The target was the cyanophage baseplate Pam3 plug gp18 domain-containing protein from Pseudomonadota.

Target sequence: MLIVPLQAIPNQTVTVTLNGQVCQIDVYQTIGGLFVDLYVSNTLIIGGVIAETNNRIVRSAYLGFQGDLAFIDDQSGDEDPYYTGLGTRWNLAYLTPDELAA

Starting nanobody, numbered sequentially along the chain: EVQLLESGGGEVQPGGSLRLSCAASGFTFSNWYMSWYRQAPGKQREWVSYISKGGSTDYAESVKGRFTISRDNAKNTLYLQMSSLRAEDTAVYYCAKDQRINDDPGFLLIADVWGQGTLVTVKP

This is the structural model for those sequences.
Amino acid sequence: MLIVPLQAIPNQTVTVTLNGQVCQIDVYQTIGGLFVDLYVSNTLIIGGVIAETNNRIVRSAYLGFQGDLAFIDDQSGDEDPYYTGLGTRWNLAYLTPDELAA
Amino acid sequence: EVQLLESGGGEVQPGGSLRLSCAASGFTFSNWYMSWYRQAPGKQREWVSYISKGGSTDYAESVKGRFTISRDNAKNTLYLQMSSLRAEDTAVYYCAKDQRINDDPGFLLIADVWGQGTLVTVKP
């Protein structure tokens, strides 16, 4: 899996190429949780997804995204991400199509 | 820095036994799923076994009943006891720290960090 670099700030946009897909990832903290929007080639794939540790963000192949995204908790594997720990405790991982098929 | 160091590989005759060890550092060993993988020459790396943080185990069908995975959380060490070894067990064996990803149904294990491997050779 590939780690998408994030900063420990409440609102950010990251541009990254994942499996040949030019992605924009918006990561933003709210009172209700940390949320993710994903664009591929300027097209919204999915938006307003609450980040839950170990949960796949896109899940559906019908959305046209190859692979998936998930937050991992490097300390316990159980706590959901919060912005102050982004890039250290909580890392956004890209899961390749081959990894998901295994 | 997470490190995994495999040892215990070597040459053995068919039907023999070996015990592999994996010394872990740089993370809280007891909190993580751990796995063994192997790679035979010219083949893709394949999963051999996992052990959960709670001690639950599962095995690839090809090694079930012959291999036993275990962990010693006090020593930060993962083990693979191999018995009834066959020529097809010849491979480089890798220890892995796994990320557990929820799936529907069940879960996936995705190796986060790999060891450098230890060679097991079963002579013809």

All structures and binding outcomes described here were computed, and none was measured.

Under the binder mutations Gln99 to Phe, Arg100 to Lys and Ala111 to Val, all in CDR3, predicted affinity went up. Phe99 lay against target Met1 and Ile72, as the glutamine had, while position 100 still only grazed target Asn54 and position 111 made no lasting contact. A nonpolar ring plausibly suited Met1 and Ile72 better than an amide, although its contribution was not isolated. This mutant became the current lead.

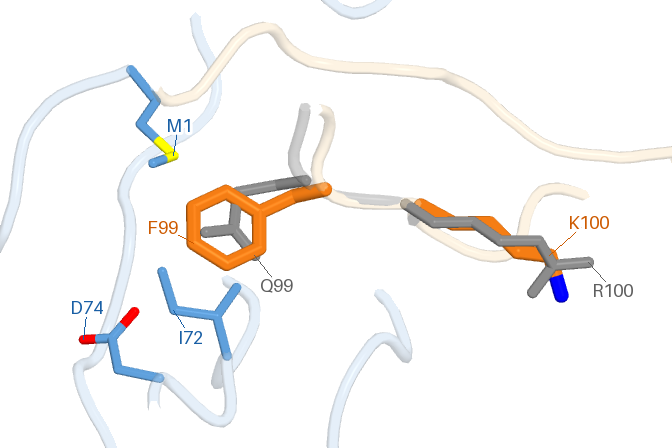
Gln99 to Phe and Arg100 to Lys, with old side chains gray, new ones orange, and target Met1, Ile72 and Asp74 blue. Dashes in these pictures mark polar contacts in a single prediction; a bond that most other predictions lack is treated as absent in the text.

For Asp98 to Ile, Phe99 to His and Lys100 to Arg, the prediction was essentially unchanged binding, and the lead was kept. His99 met the same target pair, suggesting that another ring of similar size could serve, and positions 98 and 100 stayed peripheral. Binder Asn102 gained packing against target Asn55, while binder Ile101 lost it against target Arg56 and Leu95.

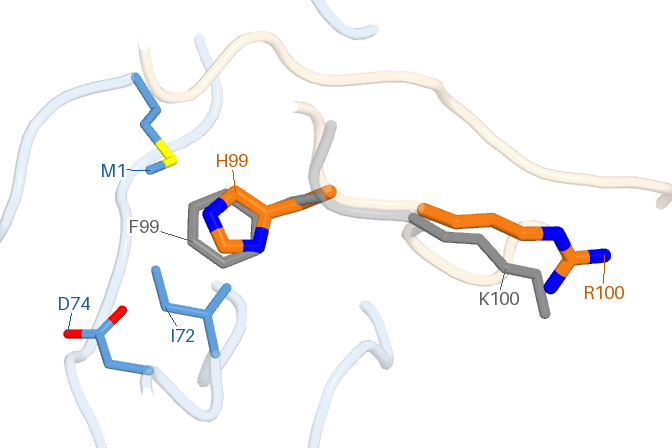
Phe99 to His and Lys100 to Arg, with target Met1, Ile72 and Asp74.

After Trp32 to Asn in CDR1 and Asp103 to Arg in CDR3, the binder was predicted to hold the target more loosely than the current lead did. Position 32 traded packing against target Ser76 for a hydrogen bond. The charge reversal at 103 removed a salt bridge to target Arg56, and binder Ile110 lost contact with target Glu99. Any of these losses could have mattered.

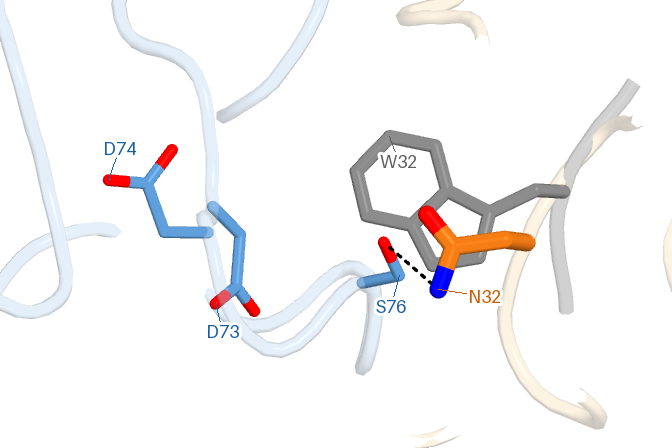
Trp32 to Asn, with target Asp73, Asp74 and Ser76.

Under Asp103 to Ser and Ile110 to Val, computed affinity held steady, and neither mutation was retained. Serine replaced the salt bridge to target Arg56 with a hydrogen bond, so a charge at 103 seemed dispensable. The shorter Val110 still reached target Met1 but no longer Glu99, and binder Asn102 gained packing against target Asn55.

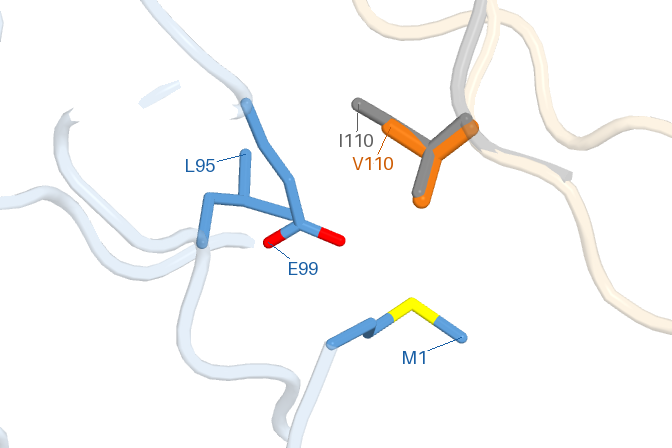
Ile110 to Val, with target Met1, Leu95 and Glu99.

The mutant combining Trp32 to Leu, Asn102 to Thr and Leu108 to Trp had greatly weakened predicted binding. In the lead, Trp32 rested on target Ser76, Asn102 hydrogen-bonded to target Asn55 and the Asn54 backbone, and Leu108 met target Leu100. The mutant could not be placed reliably on the target, so the damage could not be traced to one site.

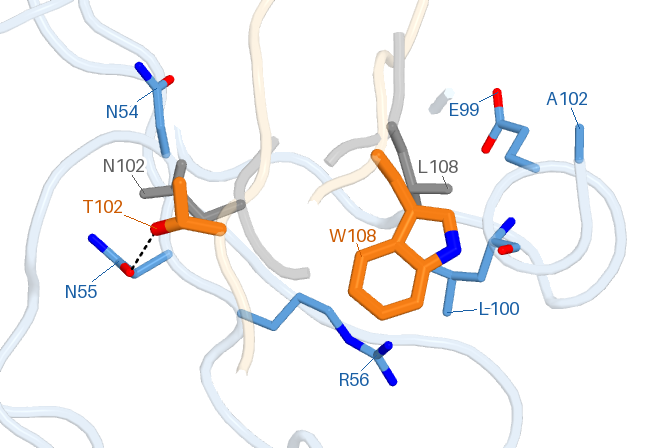
Leu108 to Trp and Asn102 to Thr, with target Asn54, Asn55, Arg56 and Leu100.

After Trp32 to Phe alone, the modelled binder held the target more tightly. The smaller ring lay against target Asp74 instead of Ser76, and binder Asn31 gained a hydrogen bond to the backbone of target Gln75. Phenylalanine probably let CDR1 settle better against this target loop while preserving an aromatic face. Phe32 was carried forward.

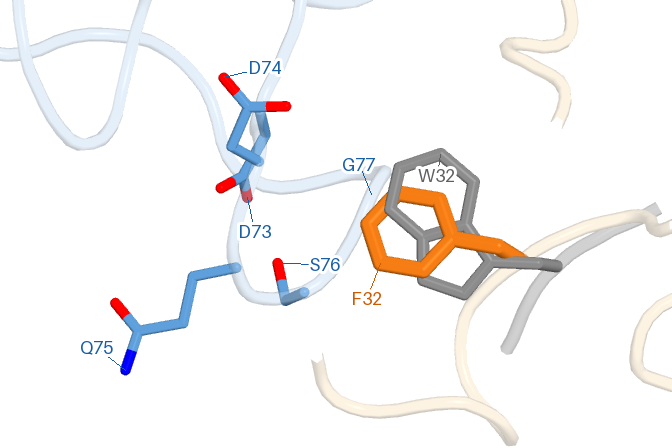
Trp32 to Phe, with target residues Asp73 through Gly77.

Under Lys53 to Ala in CDR2, together with Phe99 to Tyr and Asn102 to Phe, predicted affinity went down. Alanine gave up a salt bridge to target Asp78. Phe102 kept the backbone hydrogen bond to target Asn54 and packed against Asn54 and Asn55, but lost the hydrogen bond to the latter. Tyr99 retained the ring's contacts and added a hydrogen bond to target Asp74, which evidently did not rescue the combination.

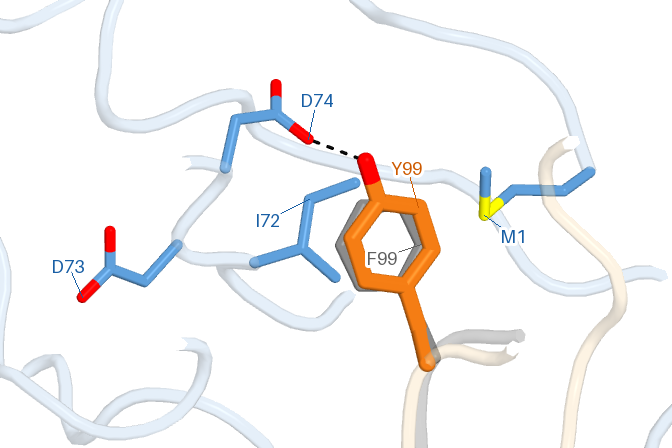
Phe99 to Tyr, with target Met1, Ile72, Asp73 and Asp74.

For Phe32 to Tyr, Phe99 to Leu and Asp112 to Ile, computed binding was weaker than the current lead's. Tyr32 hydrogen-bonded to target Asp74, and Ile112 removed a negative charge from beside that residue, both seemingly helpful changes. However, Leu99 reached only target Ile72, and both it and binder Ile110 lost target Met1. Poorer coverage of that methionine may have outweighed any polar gains.

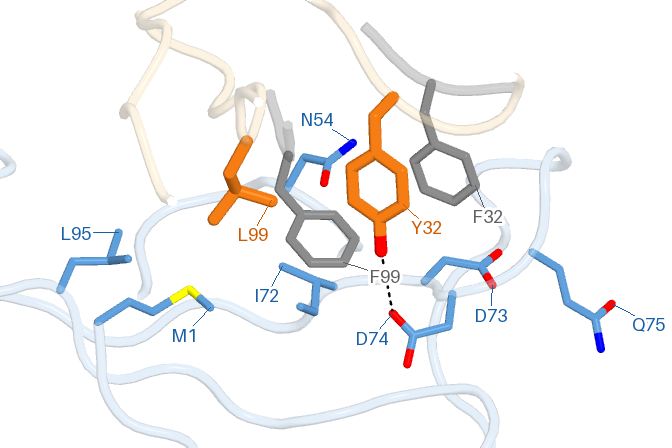
Phe99 to Leu and Phe32 to Tyr, with target Met1, Ile72, Asp74 and Gln75.

After Phe99 to Tyr, Pro105 to Tyr and Phe107 to Tyr, the binder was expected to grip more loosely. Tyr99 again hydrogen-bonded to target Asp74, binder Asp104 gained a salt bridge to target Arg59, and positions 105 and 107 had no stable target contact before or after. The contacts did not explain the decline, though burying a hydroxyl or freeing a loop from proline's restraint can be costly.

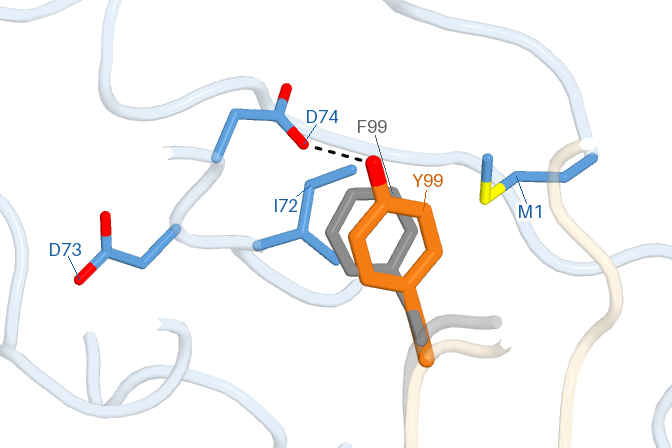
Phe99 to Tyr, shown with target Met1, Ile72, Asp73 and Asp74.

Under Ile101 to Pro and Leu108 to Ile, predicted affinity rose sharply. Ile101 had packed against target Asn54, Arg56 and Leu95, whereas proline merely brushed the first two; position 108 stayed on target Leu100. The gains appeared in CDR1, where Phe27 met target Asp74 and Thr28 hydrogen-bonded to the backbones of target Asp74 and Gln75, although binder Lys53 lost its salt bridge. Proline may have shaped CDR3 so that the whole binder seated better, but neither mutation was tested alone. Both entered the current lead.

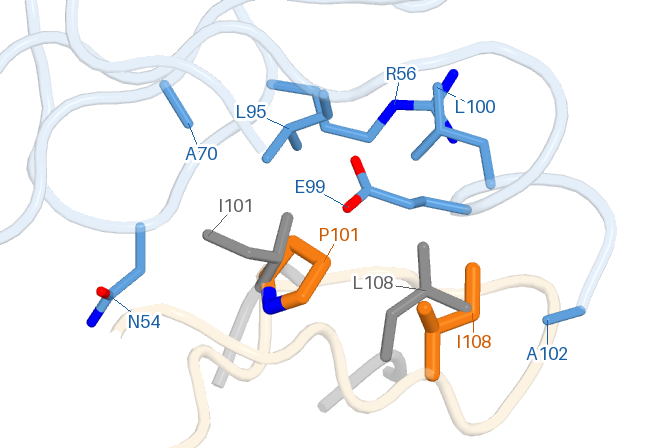
Ile101 to Pro and Leu108 to Ile, with target Asn54, Arg56, Leu95 and Leu100.

The mutant carrying Phe107 to Gln and Val111 to Thr showed weakened binding in the prediction. Position 107 still had no steady partner, Thr111 only skimmed target Met1 and Glu99, and binder Asp103 gained a salt bridge to target Arg59. Nothing there accounted for the loss; the replaced hydrophobic residues may have supported the loop itself.

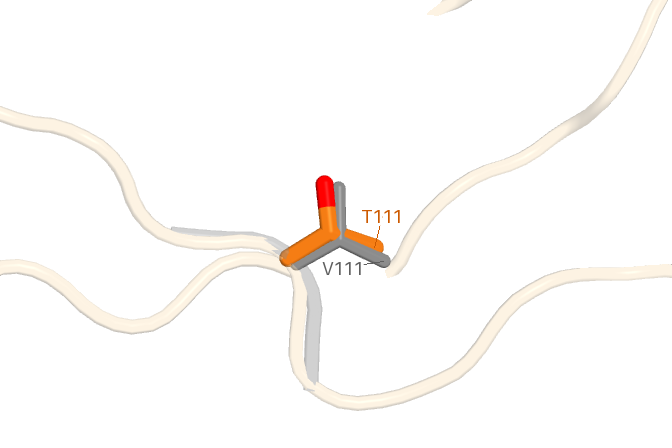
Val111 to Thr, with no target residue near enough to be drawn.

After Asp112 to Met alone, the predicted hold was far looser. Asp112 had lain against target Met1, close to the like charge of target Asp74. Methionine removed that apparent repulsion and added contact with target Ile72, yet binder Phe27 lost its packing against Asp74 and Thr28 its backbone hydrogen bond to it. The aspartate may thus have helped maintain the seating of CDR1.

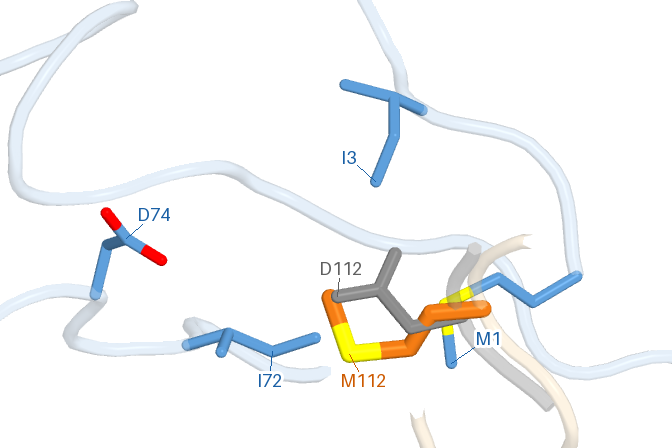
Asp112 to Met, with target Met1, Ile3, Ile72 and Asp74.

Under Phe99 to Thr, Ile108 to Met and Ile110 to Leu, computed affinity fell steeply. In the current lead, Phe99 touched target Met1, Asn54, Ala70, Ile72 and Leu95, while the two isoleucines covered target Met1, Leu95, Glu99 and Leu100. No dependable complex emerged for the mutant. Shrinking the ring while reshaping both isoleucines probably disrupted this largely hydrophobic fit.

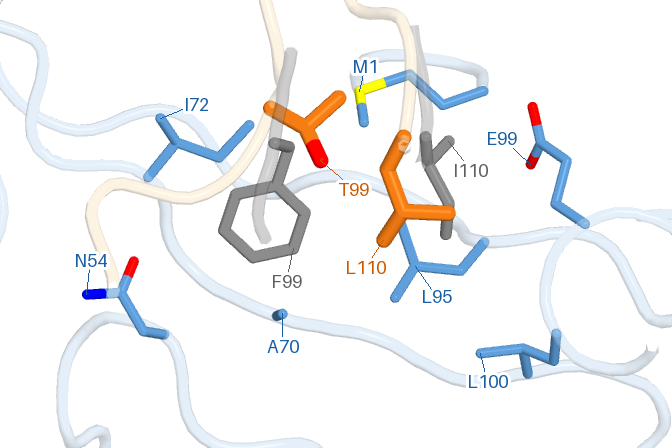
Phe99 to Thr and Ile110 to Leu, overlaid on the lead's pose, with target Met1, Ala70, Ile72, Leu95 and Glu99.

For Phe99 to Val and Lys100 to Arg, the prediction was much weaker binding, with no trustworthy geometry. Lys100 had scarcely reached target Asn54, and arginine had been accommodated there earlier. Suspicion therefore fell, without proof, on valine, whose short branched side chain was unlikely to span the surface that Phe99 had covered.

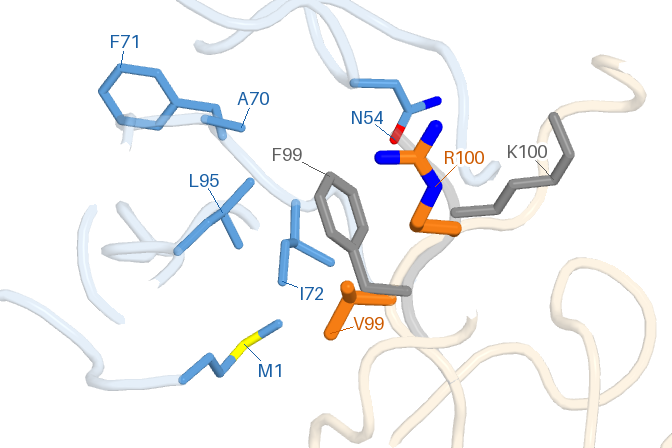
Phe99 to Val and Lys100 to Arg, overlaid on the lead's pose, with target Met1, Asn54, Ile72 and Leu95.

After Phe32 to Leu and Pro101 to Asp, the binder was predicted to hold far more loosely, and its placement became uncertain. The mutations removed the ring lying against target Asp74 and the proline's backbone restraint near target Asn54 and Arg56. Either could have been responsible.

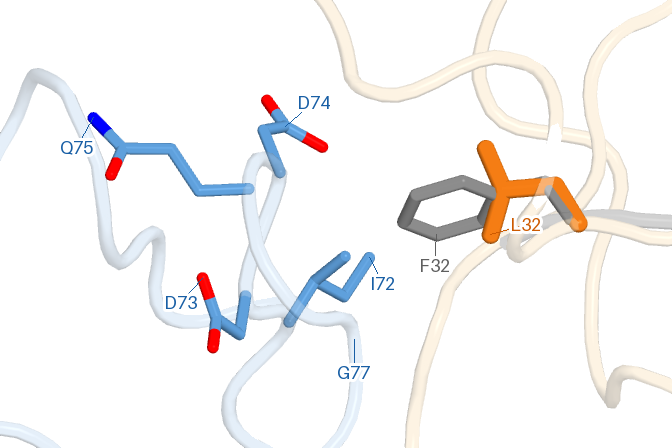
Phe32 to Leu, overlaid on the lead's pose, with target Ile72, Asp74 and Gln75.

Under Asp103 to Leu alone, predicted affinity dropped greatly, and no reliable complex was obtained. Asp103 had made only glancing contact with target Arg56 in this lead, too little to explain so large an effect. Since serine had been tolerated in an earlier mutant, a small polar residue may have suited the loop or its charged surroundings.

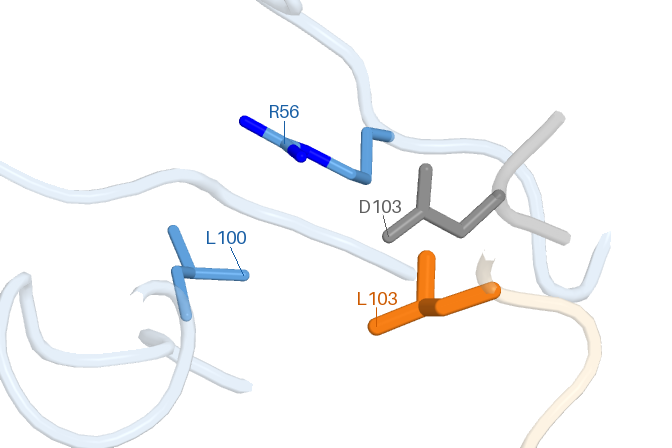
Asp103 to Leu, overlaid on the lead's pose, with target Arg56 and Leu100.

The best design carried Trp32 to Phe, Gln99 to Phe, Arg100 to Lys, Ile101 to Pro, Leu108 to Ile and Ala111 to Val. It was predicted to bind far better than the starting nanobody, through a confidently modelled interface.

Its sequence: EVQLLESGGGEVQPGGSLRLSCAASGFTFSNFYMSWYRQAPGKQREWVSYISKGGSTDYAESVKGRFTISRDNAKNTLYLQMSSLRAEDTAVYYCAKDFKPNDDPGFILIVDVWGQGTLVTVKP

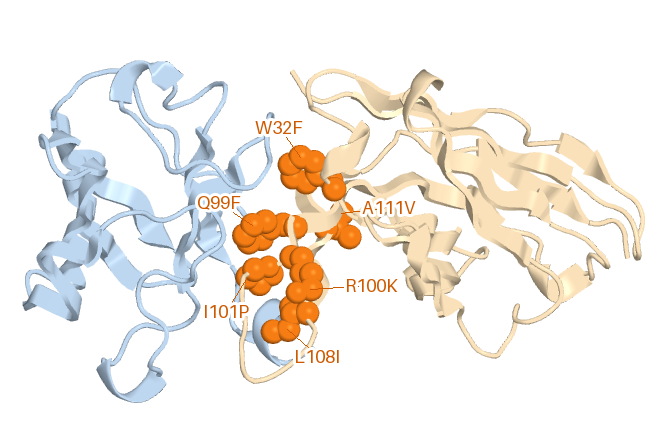
The final complex, with the target pale blue, the binder pale orange, and side chains that differ from the start as orange spheres.

The predictions favored a hydrophobic CDR3 face, with Phe99 over target Met1, Ala70, Ile72 and Leu95, Ile110 sharing Met1 and Leu95, and Ile108 on target Leu100. Histidine appeared tolerable at 99, whereas mutants with Tyr, Leu, Thr or Val there all fared worse, always alongside other mutations. At the target's Asn54 to Arg56 loop, the preferred binder had proline at 101, a hydrogen-bonding asparagine at 102 and a small polar residue at 103.

At the target's Asp74 to Ser76 loop, the predictions favored Phe over Trp at binder position 32, with Phe27 also packing against Asp74, Thr28 and Asn31 bonding to the target backbone, and Lys97 forming a salt bridge to Asp74. They argued against hydrophobic replacements for binder Asp103 or Asp112, and against making Phe107 and Val111 polar together. An added hydrogen bond or salt bridge did not ensure better predicted binding; the best arrangement kept CDR1 and CDR3 seated at once.